Designing a minibinder against a phage protein

This site on a phage protein posed a problem of mixed chemistry. Greasy side chains, which favor burial, lay close to acidic ones, which need water or polar partners, and an 88-residue helical minibinder had to accommodate both. All structures and binding changes described here were computed, and none was confirmed by measurement.

Target sequence (possibly a single domain): MRVYIAGPMSGIPGFNRSEFHSAATLLSGDGHVVLNPAILPDGLEQREYMDICCAMIRCADGVYMLDGWENSAGARAENALAEKLGMVVMYQGDQFS

Starting binder: DEALEEFERLVLSGDAEELAKRFGPRDFREAVARFMRKKGFPPGTMRWFLKPAKRAAKKGMSDREWARFLRQMVRAMLKELRRLEAKQ

Co-folded model of the target and the binder:
């Protein structure tokens, strides 16, 4: 599947990039094509990050929601968008149960 | 076995509305597992259908919500099936 990773980035050291990269490694190991926003370079405006990430979501078959997404406005917006677009959503907390 | 054949026929025809009438959340989850194993889906792909189906079974959905969920799931399963067949 093509899978977009959503989760908290702003307000976390390194923008939580290590958690995104760890998830990307696991999902790639499962044979998915990973759309990982943590690969984007620093130095873009928030609007530009949102435009790129929305394009990634629209290309994905499913969204992988990292733990803590409920506390991130951006991740909550992406969760709502995935729901509106009728995408399959997987939660990091559900993967191990 | 008749349940699996009915499930497969409805998925392959894309008839999510009839599928929602005939399969409740628990029956759907069991049928998805059997269907995807029979088709040879990798476990990583199967999790993306089994885990959401398990979550849906716990939520208690209205008939309308269930039919909407099944439309999303059937669409995604058919897309992944076409990809699986293209690799063969």
């Amino acid at each position: 599947m093509r899978v977009y990773i959503a989760g908290p980035m702003s307000g976390i050291p390194g923008f939580n990039r290590s958690e995104f990269h760890s998830a990307a490694t696991l999902l790639s190991g499962d044979g998915h094509v990973v759309l990982n926003p943590a690969i984007l370079p620093d130095g873009l405006e928030q609007r530009e990050y949102m435009d790129i990430c929305c394009a990634m979501i629209r290309c994905a078959d499913g969204v992988y929601m990292l733990d803590g997404w409920e506390n991130s406005a951006g991740a909550r917006a992406e969760n709502a968008l995935a729901e509106k677009l009728g995408m399959v959503v997987m939660y990091q907390g559900d993967q191990f149960s | 076995d008749e349940a699996l054949e009915e499930f497969e026929r409805l998925v392959l025809s894309g008839d999510a509305e009839e599928l929602a009438k005939r399969f409740g959340p628990r029956d759907f989850r069991e049928a998805v597992a059997r269907f995807m194993r029979k088709k040879g889906f990798p476990p990583g792909t199967m999790r993306w259908f089994l885990k959401p189906a398990k979550r849906a079974a716990k939520k208690g959905m209205s008939d309308r919500e269930w039919a909407r969920f099944l439309r999303q799931m059937v669409r995604a399963m058919l897309k992944e099936l076409r990809r699986l067949e293209a690799k063969q």

At the start, the binder's helix 4 lay against the target's strand residues V3, V63, Y64, V88 and M90, and helix 5 against the loop residues D61 and G86. Each design edited the baseline, the best binder up to that point.

1. With K79Q+E80R, predicted affinity fell sharply. Binder K79 had formed a salt bridge with target D61, while E80 rested on target M1 near that same acid. The edits moved the positive charge along helix 5, but no reliable pose emerged, and neither edit could be blamed alone.

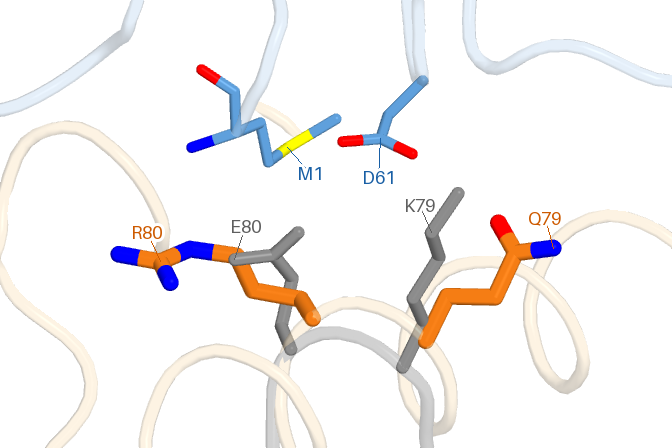
K79Q+E80R near target M1 and D61, with old side chains gray, new ones orange and target residues blue. The close-ups each come from a single predicted structure, whose polar contacts are dashed; the discussion ignores those that don't recur across predictions.

2. The computed verdict on F49R was much worse binding. Binder F49, on helix 4, had no consistent target contact, so lost contacts did not explain why the complex became uncertain. A charge here may have disturbed the binder's own packing.

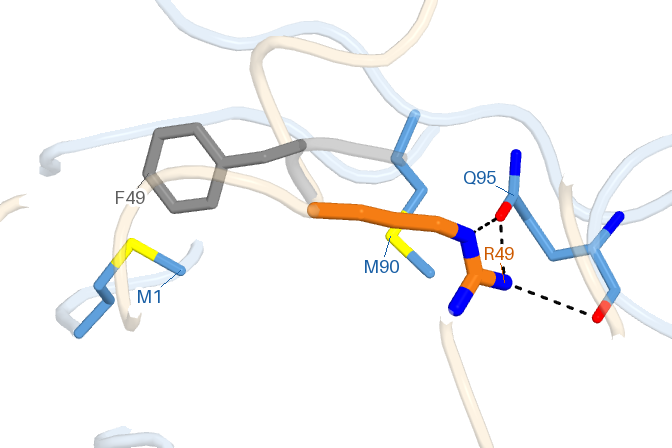
F49R with target M1, M90 and Q95.

3. E80S seemed to hurt predicted binding. Serine removed a negative charge near target D61 but only grazed target M1, which glutamate had packed against. New contacts elsewhere with target V88 and G86 did not compensate, suggesting that side-chain reach mattered here.

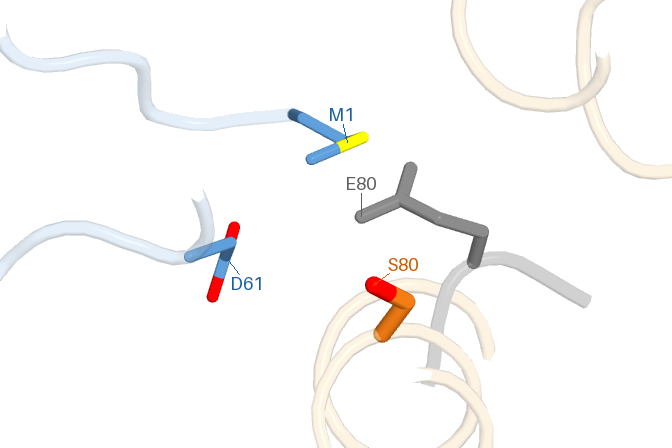
E80S with target M1 and D61.

4. With R55E+R83N, modelled affinity dropped steeply. Binder R55 had packed on target Y91 and paired with D94, and binder R83 had paired with target D61. Both positive partners were gone, and an acid now stood where D94 could repel it, which may together explain the lack of a dependable pose.

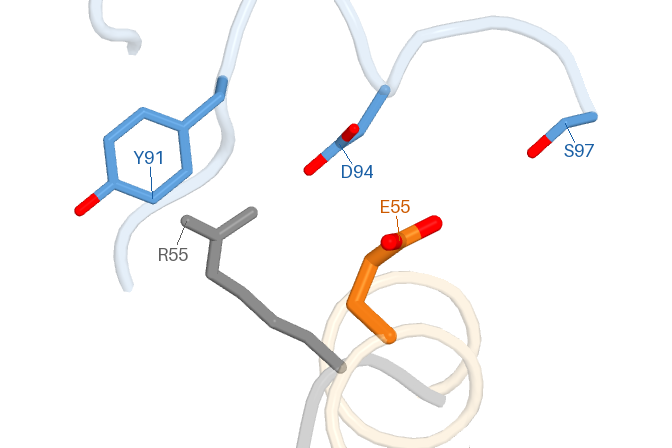
R55E with target Y91, D94 and S97.

5. For M73D, the prediction was far weaker binding. Binder M73, on helix 5, had only brushed target V88, yet the variant could not be placed with confidence. Aspartate is costly to bury and a poor helix former, and either property could have contributed.

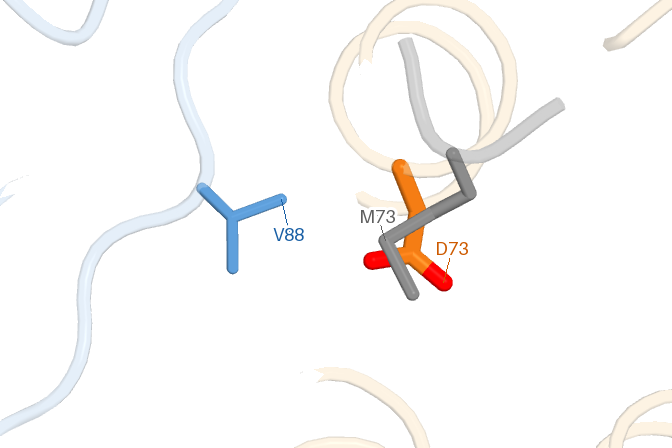
M73D with target V88.

6. F49H+K51L appeared very damaging to computed binding. Binder K51 had packed on target M90 and hydrogen-bonded to the backbone of D94 and S97, bonds that leucine's side chain cannot make. No trustworthy pose separated the two edits, though this was another setback involving a more polar residue at binder position 49.

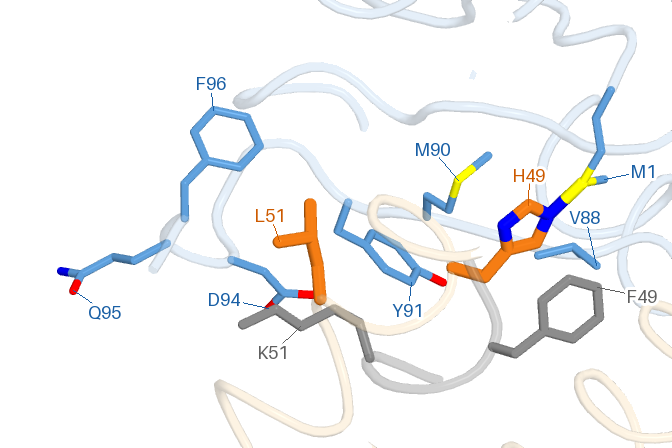
F49H+K51L with target M1, V88, M90 and D94.

7. With W48F+K58R, predicted affinity rose. Binder F48 kept tryptophan's packing on target M1, V3, G62, V63, V88 and M90, while giving up Y64 and a hydrogen bond to H32. Binder F49 now reached target M1 and V88, and binder P52 reached V88, so the smaller ring may have let helix 4 settle closer. Position 58 made no regular contact before or after, but the credit could not be divided. Both edits entered the baseline.

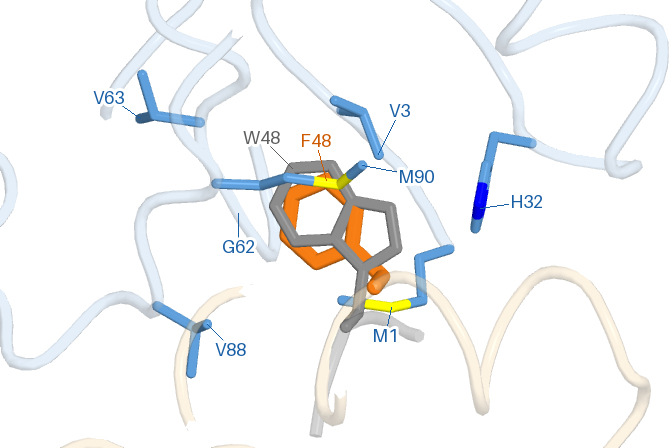
W48F with target M1, V3, H32, V63, V88 and M90.

8. The modelled verdict on T45S was weaker binding. Binder T45 had packed on target M1, whereas serine, a methyl group smaller, merely skimmed target H32. Binder P52 also lost target M90, and binder R68 lost target E83, so that methyl probably helped seat the binder.

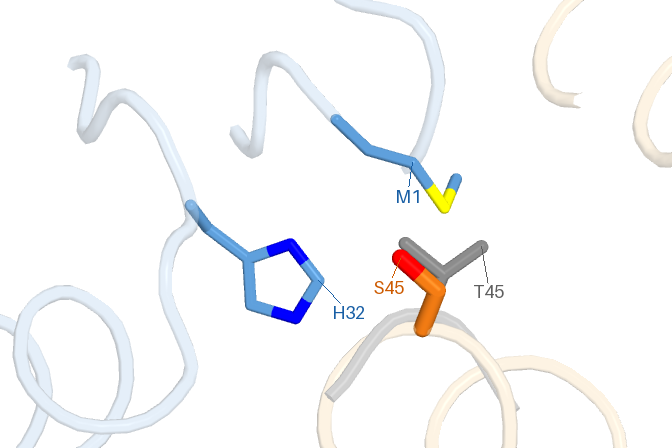
T45S with target M1 and H32.

9. P42S seemed not to matter for predicted binding. Neither proline nor serine in this binder loop touched the target consistently. Binder F49 lost its contact with target V88 at no evident cost, and the baseline kept proline.

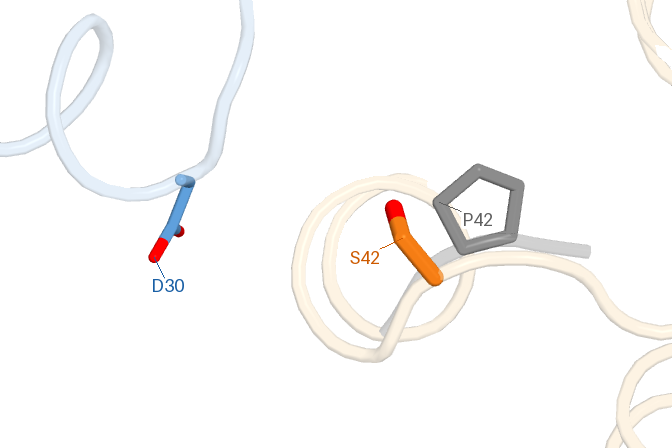
P42S with target D30.

10. With Q72A, computed affinity increased. In the baseline, binder Q72 had hydrogen-bonded to the backbone of target E83 and packed on G86. Alanine kept only the packing, and binder F49 lost target V88. The contacts did not explain the gain, but a small, helix-favoring residue may fit well against glycine. Q72A was carried forward.

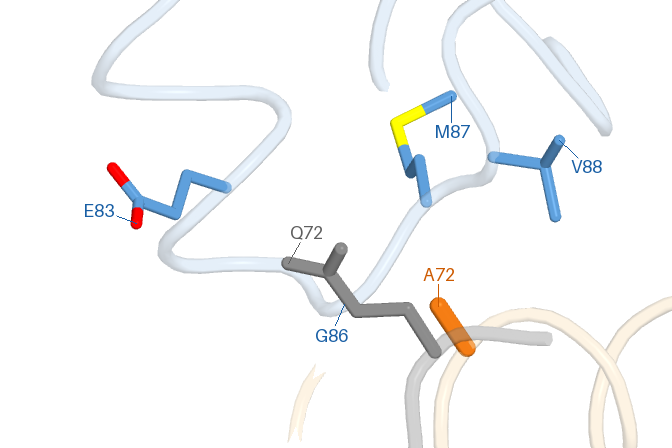
Q72A with target E83, G86, M87 and V88.

11. For K54V+R55F, the forecast was much poorer binding. Binder K54 had hydrogen-bonded to the backbone of target S97, whereas valine packed on target F96. Binder F55 retained neither arginine's salt bridge to target D94 nor its packing on Y91, and binder F48 lost target V63. This polar edge apparently suited the long, basic pair better.

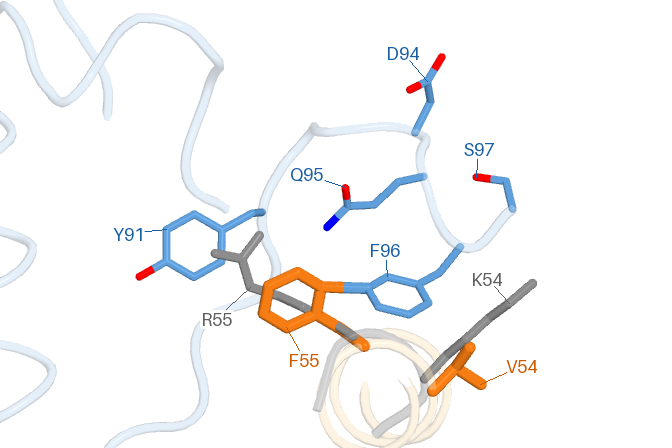
K54V+R55F with target Y91, D94, F96 and S97.

12. P42S, tried on the newer baseline, again seemed immaterial to modelled binding. Serine now came just within reach of target D30, where proline had no stable contact, but so marginal a touch apparently added little. It was not kept.

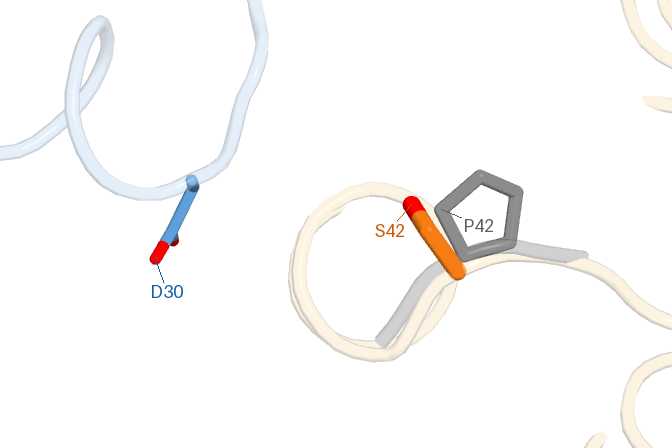
P42S with target D30.

13. With F48T, predicted affinity fell a long way. The binder's ring had covered the hydrophobic patch formed by target M1, V3, V63, V88 and M90. Threonine was probably too small and polar to replace it, and no convincing pose remained. This lone edit showed how much the model depended on position 48.

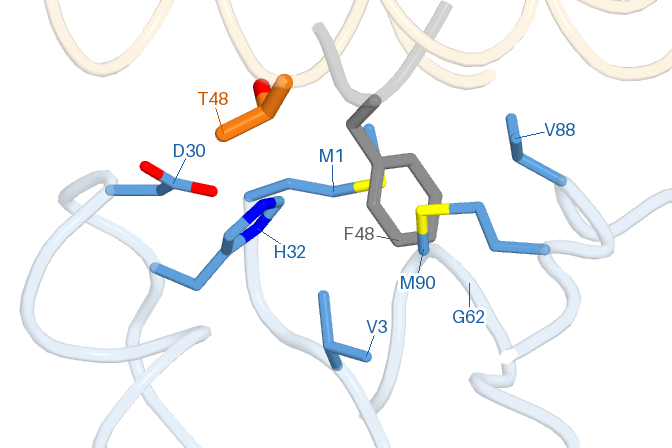
F48T with target M1, V3, V88 and M90.

14. The computed verdict on K51V was improved binding. Binder K51 had packed on target M90 and, in this baseline, hydrogen-bonded to the backbone of Q95. Valine gave up that bond and packed on both M90 and D94, perhaps covering the methionine without having to bury a charge. Since leucine had been tried only alongside F49H, its poor showing did not contradict this. K51V joined the baseline.

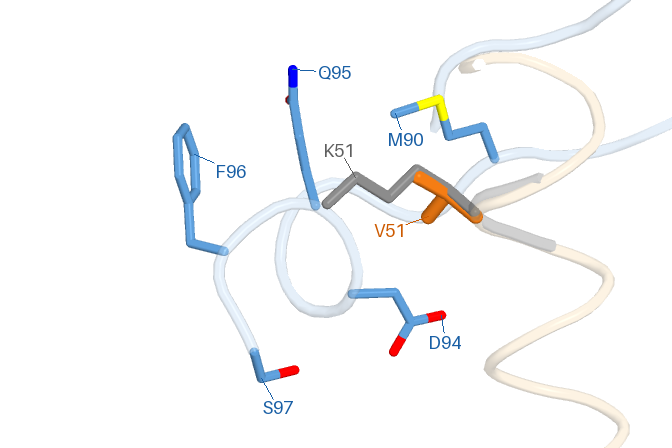
K51V with target M90, D94 and Q95.

15. F48V+P52W appeared to hurt predicted binding badly. Binder V48 still touched target M1, V88 and M90 but no longer reached V3, H32, G62 or V63. Binder W52 exchanged proline's contact with target M90 for M87, keeping V88. Salt bridges from binder R58 to target D94 and from binder R68 to target E83 also vanished. Added bulk a helical turn away apparently could not replace the ring.

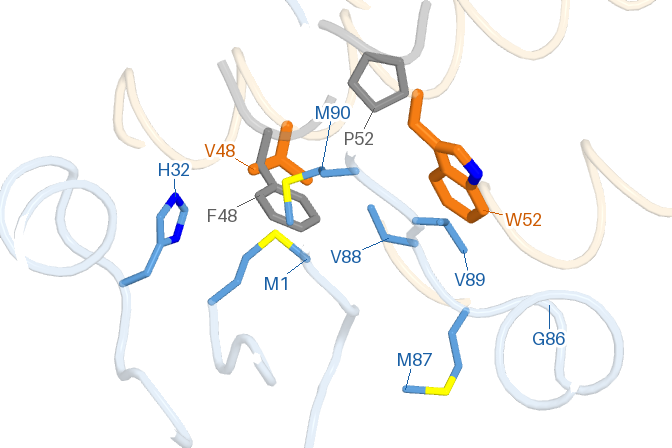
F48V+P52W with target M1, H32, M87, V88 and M90.

16. With F48H+R55K, modelled affinity declined sharply. Histidine offered a smaller, more polar ring to the target's greasy patch, and lysine kept the charge but lacked the flat guanidinium group of the arginine that had met target Y91 and D94. With no reliable pose, either edit or both could have been responsible.

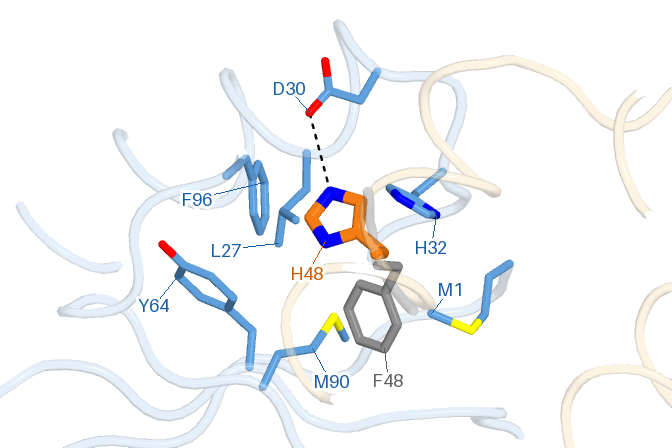
F48H with target M1, H32, Y64 and M90.

17. For R55F+A76D, the prediction was far worse binding. The first edit again removed the binder's salt bridge to target D94, and the second put an acid where binder A76 had lightly touched target V88. The pose was uncertain, and both changes were plausible chemical mismatches.

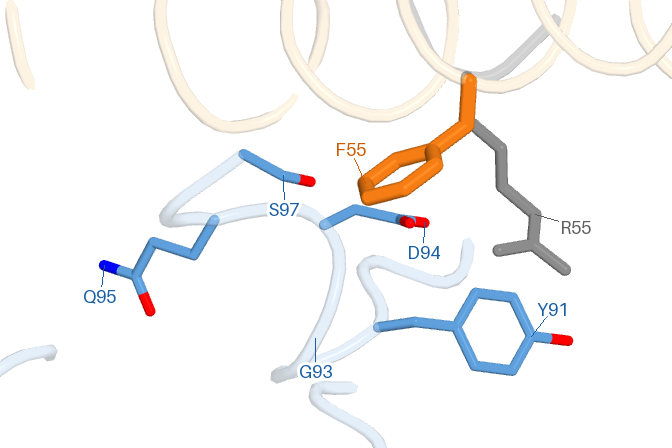
R55F, with the variant laid onto the earlier design's pose, near target Y91, D94 and S97.

18. E80Q seemed to leave computed binding unchanged. Glutamine kept the binder's packing on target M1 and replaced the like-charge approach to target D61 with a hydrogen bond. Set beside serine, it suggested that holding M1 mattered more than removing the charge. The baseline kept glutamate.

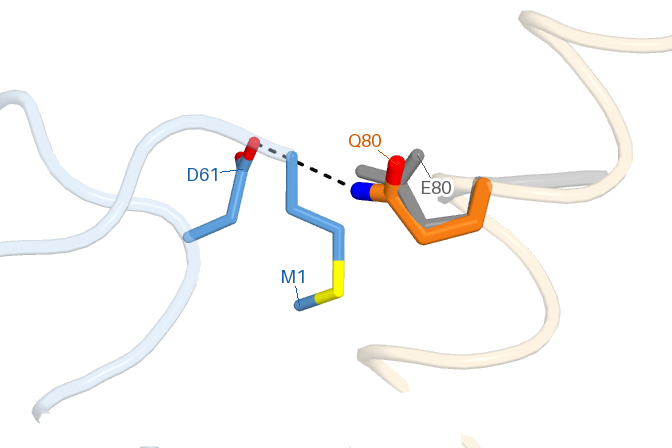
E80Q with target M1 and D61.

The best design overall came from design 14. It carried W48F+K51V+K58R+Q72A and was predicted to bind far better than the starting binder, with a confidently modelled interface.

Final binder: DEALEEFERLVLSGDAEELAKRFGPRDFREAVARFMRKKGFPPGTMRFFLVPAKRAARKGMSDREWARFLRAMVRAMLKELRRLEAKQ

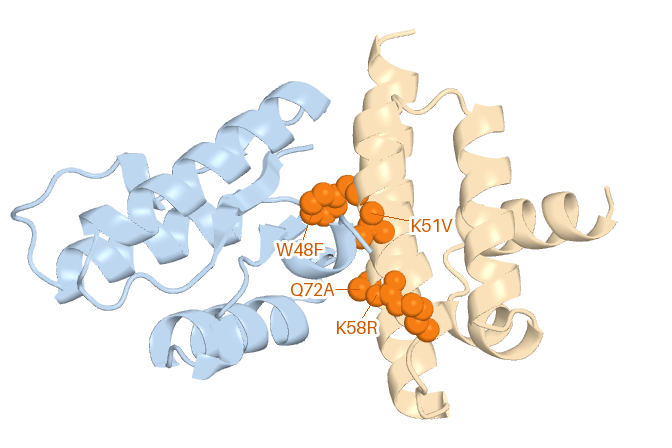
The whole final complex, with the target pale blue, the binder pale orange and side chains that differ from the start as orange spheres.

For this target, the predictions favored a hydrophobic center with a basic rim. The center called for a large nonpolar ring at binder position 48, with phenylalanine in the best design, covering target M1, V3, V63, V88 and M90. Around it they favored valine at 51 against target M90, alanine at 72 against G86, and threonine at 45 and glutamate or glutamine at 80 against M1.

At the rim, the favored design paired binder R47 with target D30, R55 and R58 with target D94, R68 with target E83, and K79 and R83 with target D61. None of these charges was tested alone, so their individual worth remained uncertain. Binder loop position 42 tolerated proline or serine.

The predictions argued against small or polar residues at binder position 48, serine at 45 or 80, and a charge replacing F49 or M73. On the weaker evidence of paired edits, they also discouraged an acid at 76 and the replacement of R55, K79 or R83.